Student: Which surface does this minibinder cover? The target is an ML domain-containing protein from Rhabditophanes sp. KR3021.

Target sequence: MTSCSNIIFVLAICAITVNCYPERVWSNVHFKNCKSKYEVVKVESTCNYVDDKCIFKHGQSPLLKITFRPNNAALGLTAGVKAKLDSSFVDFTLDNNDACLSGNVRCPLTPGETQQYIQGVNIREEYPNVGVQVNWQLFDNETKEAAVCIVFLGSVEN

Starting binder: GEELIKKLIEEFAEEAKKKGYPPQYKKLFKQKLSEEQYEEFEEIIENFLKENGKKEISFRSFLFMLIMFKEAWNKRNQ

A model of the two together, with the target as the first chain:
């Protein structure tokens, strides 16, 4: 009796406690469209989003999600990231910039089929505490044109 | 040239020491680059200055670029 009742009760509590642990929280990110060829529907991130800015805390790996709709076929997309610091753009190198392999994009891309690019970035301890303007682009592998181009604000903090 | 990069590293390492920046910044600037690394990083800095229309680079931009360069180099040479 005690064993059967405790087992059922424990399983119910464990299921509740697992569900009580929030997964990543997505915030809508205000962004500027920098002449994307595709329609950009929305930008979201798991960063701490405060005052129209992503707070990137050291030791965290926030996700960026870009929802977009292709207007032409494409074999694949490649990500390019720049950070604007002190009026100058510095390249940020992703571990894997192939959006089909690491970015959740289904390739080849079909016109009109809405997709989500999802990419995480490790905010390493050696990154300086700095406000940044992030320029995130997805380039068509064949034409080299920016299928997606967005700009948003961030800040690297402790 | 390579003398420019060595001079910039020395100047920024001294700035980091004087301003009391976190130890990881001082360590980053003290690490020696190989001859190949100096040549490649010099080209990166020259392109940065040209693309941004700048004659000099700030501490934060240089620090960030050095971090990105070392990360990319290490990944490529795994």
């Amino acid at each position: 009796m005690t064993s059967c009742s405790n087992i059922i009760f424990v399983l119910a509590i464990c299921a509740i406690t697992v569900n009580c642990y929030p997964e990543r929280v997505w915030s809508n990110v205000h962004f500027k469209n920098c002449k994307s060829k595709y329609e950009v529907v929305k930008v979201e991130s798991t960063c701490n989003y405060v005052d129209d800015k992503c707070i990137f805390k050291h030791g965290q790996s926030p996700l960026l999600k870009i929802t977009f709709r292709p207007n032409n076929a494409a074999l694949g997309l490649t990500a390019g990231v720049k950070a604007k610091l002190d009026s100058s753009f510095v390249d940020f190198t992703l571990d894997n910039n192939d959006a089909c392999l690491s970015g959740n994009v289904r390739c080849p891309l079909t016109p009109g089929e809405t997709q989500q690019y999802i990419q995480g970035v490790n905010i390493r301890e050696e990154y300086p505490n700095v406000g940044v303007q992030v320029n995130w682009q997805l380039f068509d592998n064949e034409t080299k044109e920016a299928a997606v181009c967005i700009v948003f604000l961030g800040s690297v903090e402790n | 040239g390579e003398e420019l990069i060595k001079k910039l590293i020395e100047e920024f390492a001294e700035e980091a020491k004087k301003k009391g920046y976190p130890p990881q910044y001082k360590k980053l600037f003290k690490q020696k680059l190989s001859e190949e690394q100096y040549e490649e990083f010099e080209e990166i800095i020259e392109n940065f200055l040209k693309e941004n229309g700048k004659k000099e680079i700030s501490f934060r931009s240089f620090l960030f670029m050095l971090i990105m360069f070392k990360e990319a180099w290490n990944k490529r040479n795994q």

Tutor: It covers a strand-and-loop stretch of the target from L85 to D95, and a second stretch from R124 to V130. The surface mixes nonpolar residues, such as V90, F92 and P128, with charged ones, mostly acids. All the structures and binding effects here come from a prediction model, not from laboratory measurement.

Student: What does E71A do in the binder's helix 4?

Tutor: E71 forms a salt bridge with the target's R124 and a hydrogen bond with Y127, though it also sits near the acidic E126. With alanine, predicted binding is far weaker. The model cannot place this variant reliably, but losing those polar links is a plausible cause.

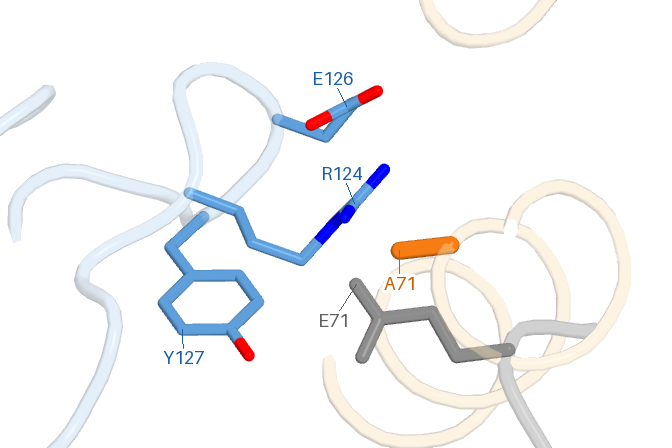
E71A near R124, E126 and Y127, with the old side chain gray, the new one orange and target residues blue. These views use one predicted model apiece and draw its polar contacts as dashes; the description keeps to bonds found in a majority of the models.

Student: And A72Q, next door?

Tutor: A72 only grazes the target's T93. The variant is less likely to bind, by the model. It has no dependable bound position, so there are no contacts to explain why.

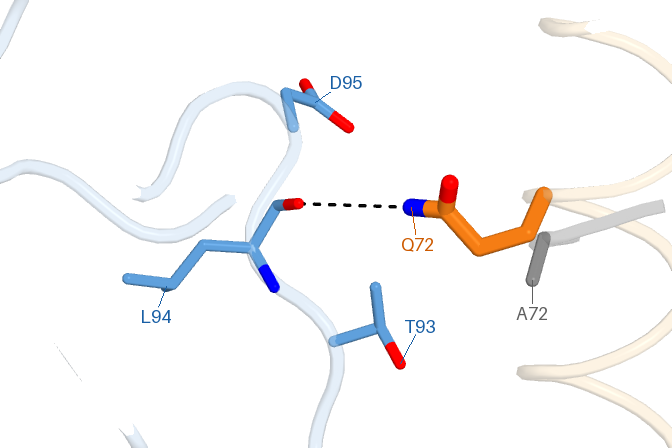
A72Q with the target's T93, L94 and D95.

Student: What about Y25T in helix 2?

Tutor: Y25 rests against the target's P128. Computed binding goes up sharply with threonine, and this becomes the running best. T25 touches E126 and hydrogen-bonds to its backbone, while the binder's R60 now reaches P128. The smaller side chain probably lets the target loop settle closer while supplying a hydroxyl for it.

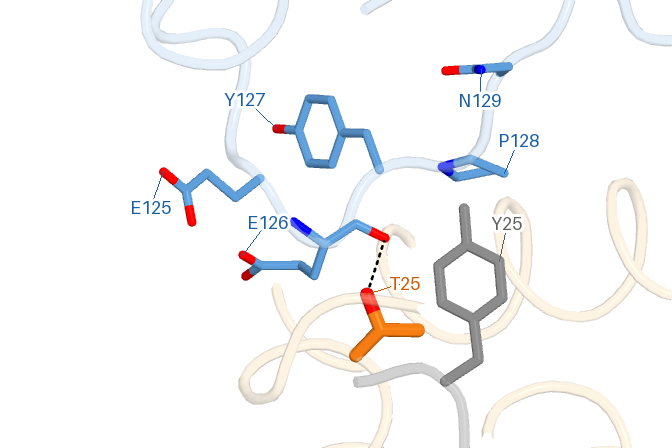
Y25T beside the target loop from E125 to N129.

Student: Keeping T25, what happens with M68Q and E71D together?

Tutor: In helix 4, M68 contacts the target's V90, F92 and Y127, while E71 bonds to R124 and Y127. The pair is predicted to stabilize the complex, and both join the running best. Q68 keeps F92 and takes over the hydrogen bond to Y127, and the shorter D71 retains the R124 salt bridge. The binder also shifts, bringing its Y21 to P128, Q24 to E125 and F48 to V90, but giving up hydrogen bonds to S87 and S88. That division of polar work may help, though neither substitution can be credited separately.

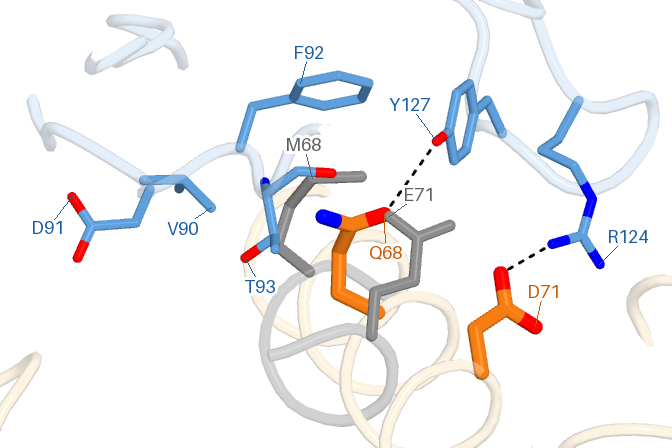
M68Q and E71D with the target's V90 to T93, R124 and Y127.

Student: How does A72Q fare on this background?

Tutor: Here A72 has no consistent partner. Predicted binding is about the same, so alanine stays. Q72 reaches the target's T93, and the binder's F48 picks up F89, without evident benefit. The earlier penalty seems to depend on the surrounding design.

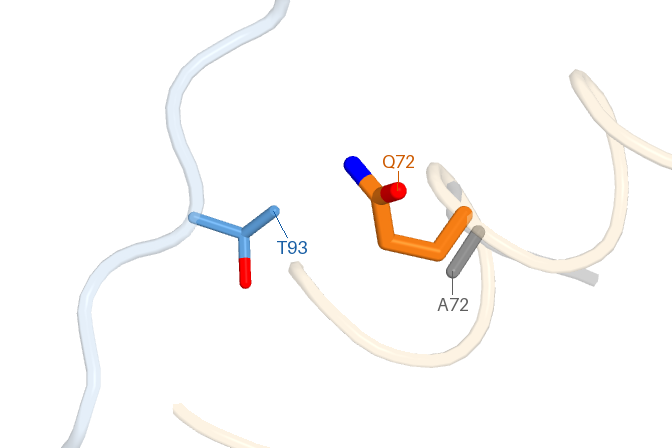
A72Q with the target's T93.

Student: What about Q24E in helix 2?

Tutor: Q24 lies against the target's E125 and E126. This variant is expected to be a weaker binder. E24 keeps only E126, and a negative charge is probably unwelcome beside these glutamates, where a neutral amide sits comfortably.

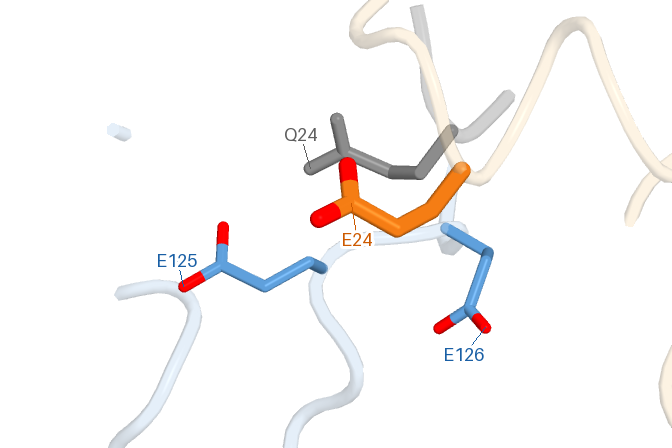
Q24E with the target's E125 and E126.

Student: Suppose Q24E comes with L28A?

Tutor: L28, a turn further along, also touches the target's E126. Computed binding goes down for the pair. A28 still meets E126, and E24 touches E125 with its charge close to E126. The hydrogen bond from T25 and the contact from Y21 disappear. Repulsion again fits, and alanine's own effect is unclear.

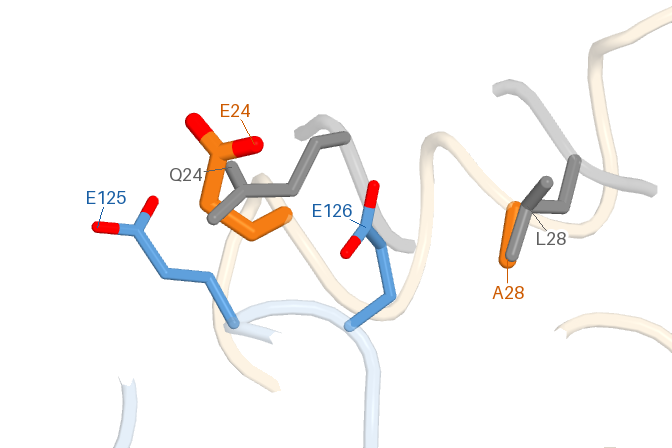
Q24E and L28A with the target's E125 and E126.

Student: What does R60K do in helix 4?

Tutor: R60 spans both target stretches, making a salt bridge with D86, leaning on P128 and V130, and hydrogen-bonding to the N129 backbone. With lysine, the design is much less likely to bind, by the model. K60 keeps those contacts except the salt bridge. Arginine's longer, branched head can presumably reach D86 and N129 at once, which charge alone does not ensure.

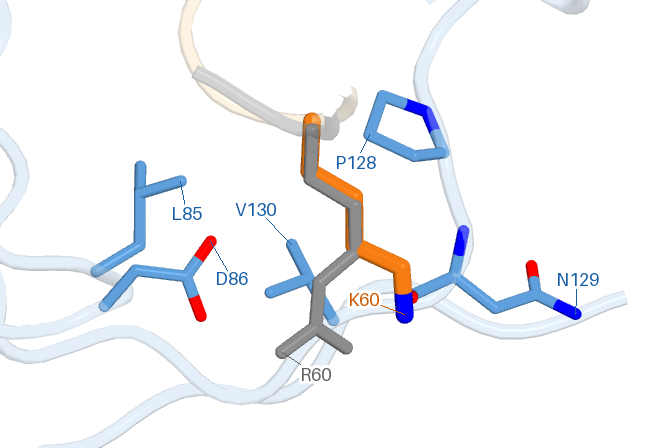
R60K with the target's L85, D86 and P128 to V130.

Student: And R60K with M65A?

Tutor: Alongside the R60 change, this trims a helix 4 methionine that just brushes the target's V90. Predicted binding is again far weaker. A65 brushes V90 too, and K60 still misses D86. Since R60K alone does similar damage, this says little about M65.

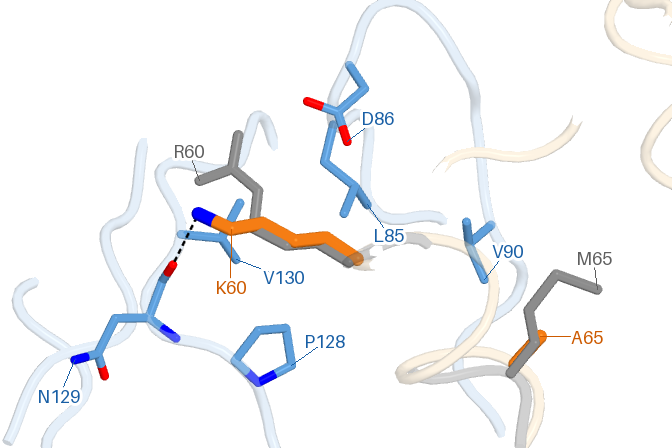
R60K and M65A with the target's L85, D86, V90 and P128 to V130.

Student: What about R60K with A72Q?

Tutor: These replace the arginine linking the target's D86 and N129, and an alanine without a steady partner. Computed binding goes down, though less steeply than with R60K alone. The D86 bridge is still missing, and Q72 touches T93. That touch may soften the loss, but A72Q alone brings no gain, so this is uncertain.

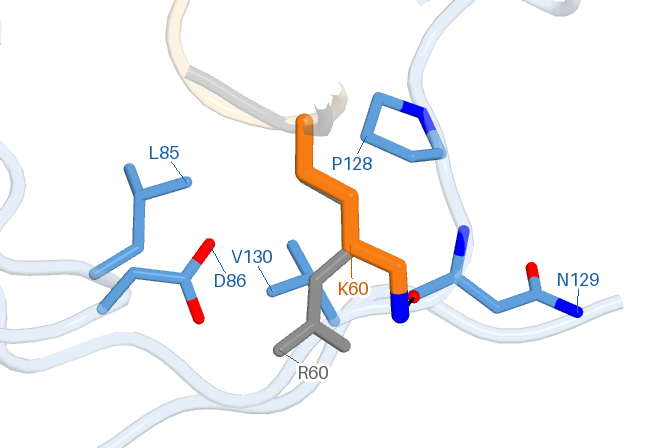
R60K with the target's L85, D86 and P128 to V130.

Student: What happens with L63S?

Tutor: L63, in helix 4, sits against the target's P128. Serine is predicted to destabilize the complex. S63 still meets P128, but the binder's F64 trades V90 for P128 and V130, while Y21 and L28 lose their contacts. A small polar side chain probably covers the proline ring poorly, letting its neighbors rearrange.

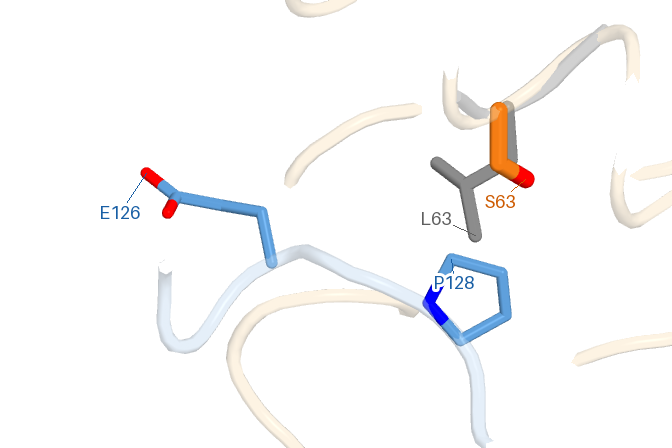
L63S with the target's E126 and P128.

Student: And S61A, in the same helix?

Tutor: S61 skims the target's L85, D86, S88 and V90. Computed binding is essentially unchanged, and serine stays. A61 skims L85 and V90, while the binder's Q68 switches its hydrogen bond from Y127 to the D91 backbone. The serine hydroxyl appears to contribute little.

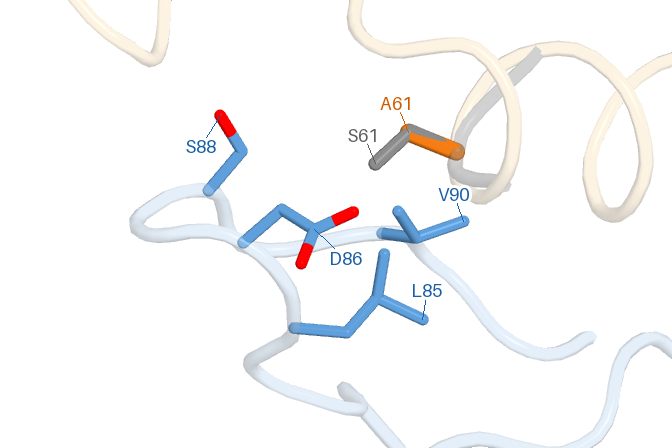
S61A with the target's L85, D86, S88 and V90.

Student: Back in helix 2, what about L28N?

Tutor: L28 lies along the target's E126. Asparagine makes the design less likely to bind, by the model. N28 hardly reaches E126, and the contacts of Y21 with P128, Q24 with E125 and T25 with the E126 backbone vanish. Leucine's bulk may help seat this helix against the loop.

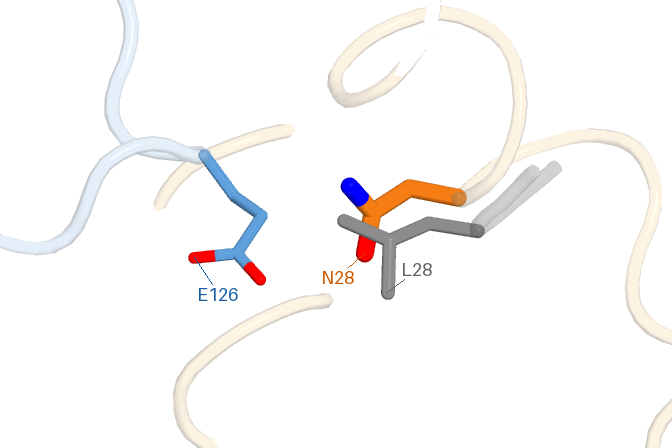
L28N with the target's E126.

Student: What does L63E do?

Tutor: It replaces the leucine against the target's P128 with an acid. The result is expected to be a much weaker binder. E63 still touches P128, but the binder's Y21 and Q24 leave that loop. As with serine, nonpolar cover is lost, and putting a charge against proline near an acidic loop probably adds to the cost.

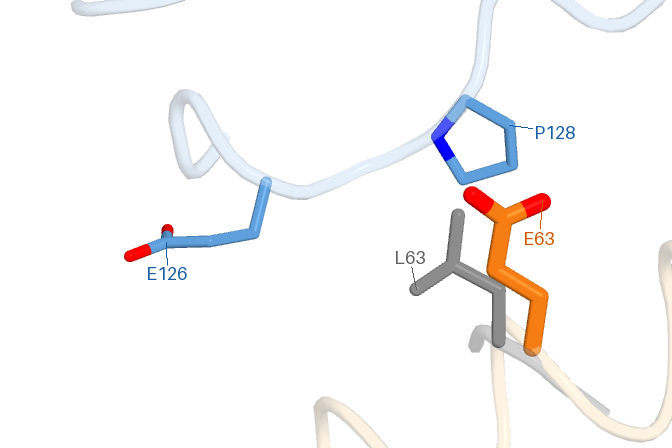
L63E with the target's E126 and P128.

Student: How about F64N with D71N?

Tutor: In helix 4, F64 nestles against the target's V90 and F92, and D71 pairs with R124. Computed binding drops steeply. The model finds no trustworthy arrangement for the complex. Removing an aromatic ring or a salt bridge could each be responsible, and this variant cannot separate them.

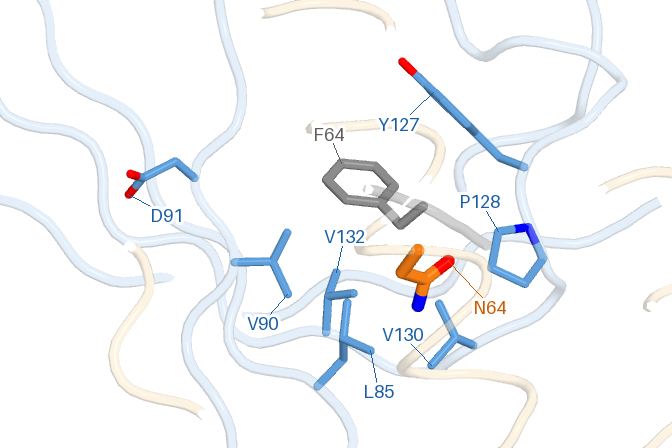
F64N, with the variant laid onto the earlier design's pose, near target residues including L85, V90, Y127 and P128.

Student: And T25V with F64W?

Tutor: T25 hydrogen-bonds to the target's E126 backbone, and F64 meets V90 and F92. Together the substitutions are predicted to destabilize the complex greatly. V25 has no hydroxyl and scarcely touches E126, whereas W64 spreads over L85, V90, F92, Y127 and P128. The lost bond, crowding by tryptophan, or both may be to blame. Wider contact does not guarantee better predicted binding.

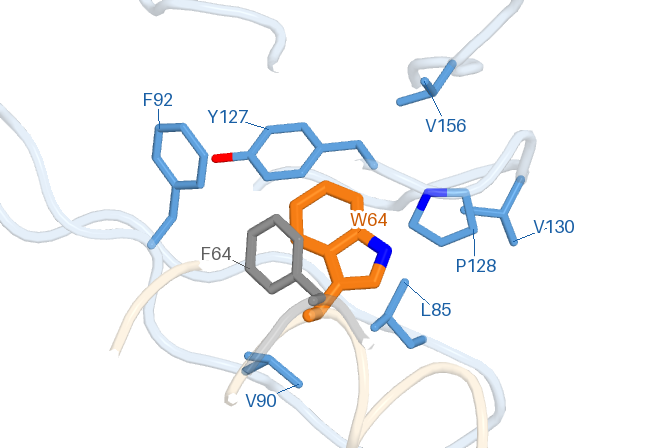
F64W with target residues including L85, V90, F92, Y127 and P128.

Student: What about F48I in helix 3?

Tutor: F48 covers the target's S88 and V90. Predicted binding is far weaker with isoleucine. I48 makes only glancing contact with F89 and V90, which suggests that this strand needs the reach and flat face of a ring as well as a nonpolar partner.

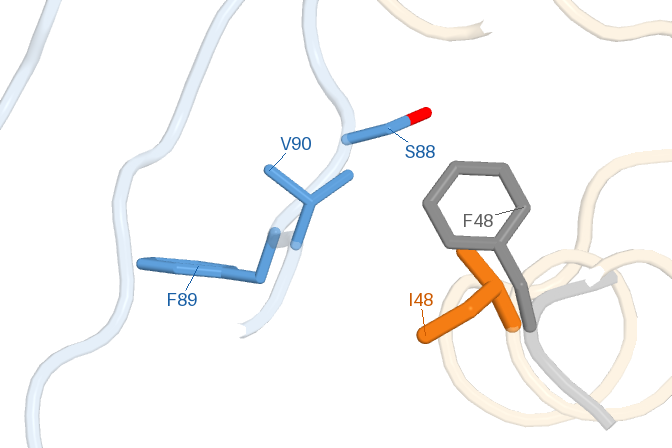
F48I with the target's S88, F89 and V90.

Student: And R60I?

Tutor: This replaces the arginine that bonds to the target's D86 and N129 and lies on P128 and V130. Computed binding falls a long way. I60 keeps the nonpolar contacts but makes neither polar link. As with lysine, the D86 salt bridge is absent, so it is probably central to arginine's value.

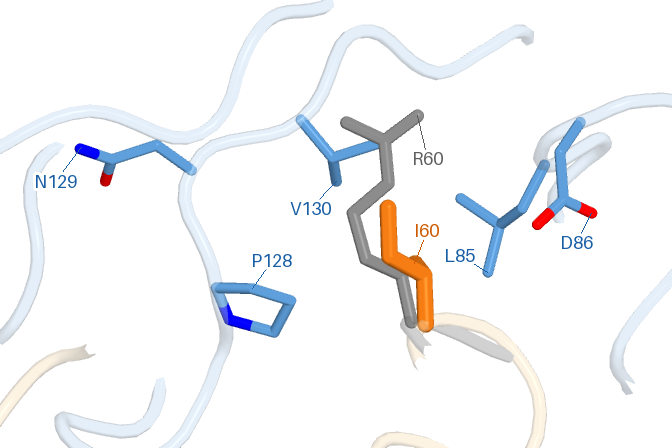
R60I with the target's L85, D86 and P128 to V130.

Student: Which design comes out best overall?

Tutor: The one carrying Y25T, M68Q and E71D. It is expected to be a far stronger binder than the start, and the model is confident about its interface.

Final binder: GEELIKKLIEEFAEEAKKKGYPPQTKKLFKQKLSEEQYEEFEEIIENFLKENGKKEISFRSFLFMLIQFKDAWNKRNQ

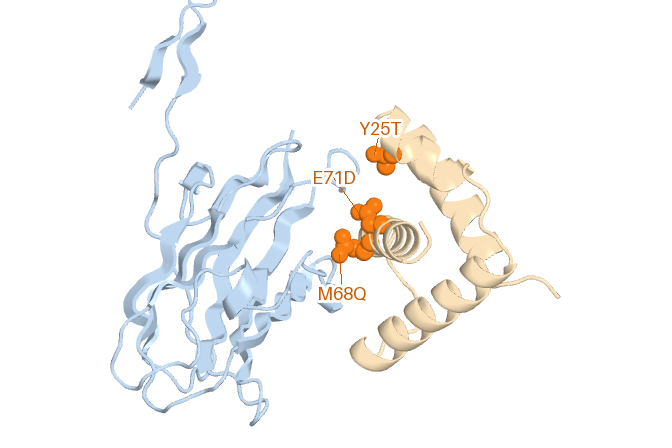
The whole final complex, with the target pale blue, the binder pale orange and side chains that differ from the start as orange spheres.

Student: So what does this target want from a binder?

Tutor: The predictions favor arginine at binder position 60, joining the target's D86 to the N129 backbone, and an acid at 71 facing R124, with aspartate there accompanied by glutamine at 68. Along the target's E125 and E126, they favor neutral glutamine at 24, threonine at 25 to bond to the backbone, and leucine at 28. They also favor nonpolar cover: phenylalanine at 48 over S88 and V90, leucine at 63 on P128, and probably phenylalanine at 64 against V90 and F92, although that position only changes alongside others. Position 61 tolerates alanine, and glutamine at 72 offers no dependable gain.

They disfavor acids at 24 or 63, small polar residues in place of those leucines, isoleucine at 48, and substitutions that give up the salt bridge to D86 or R124.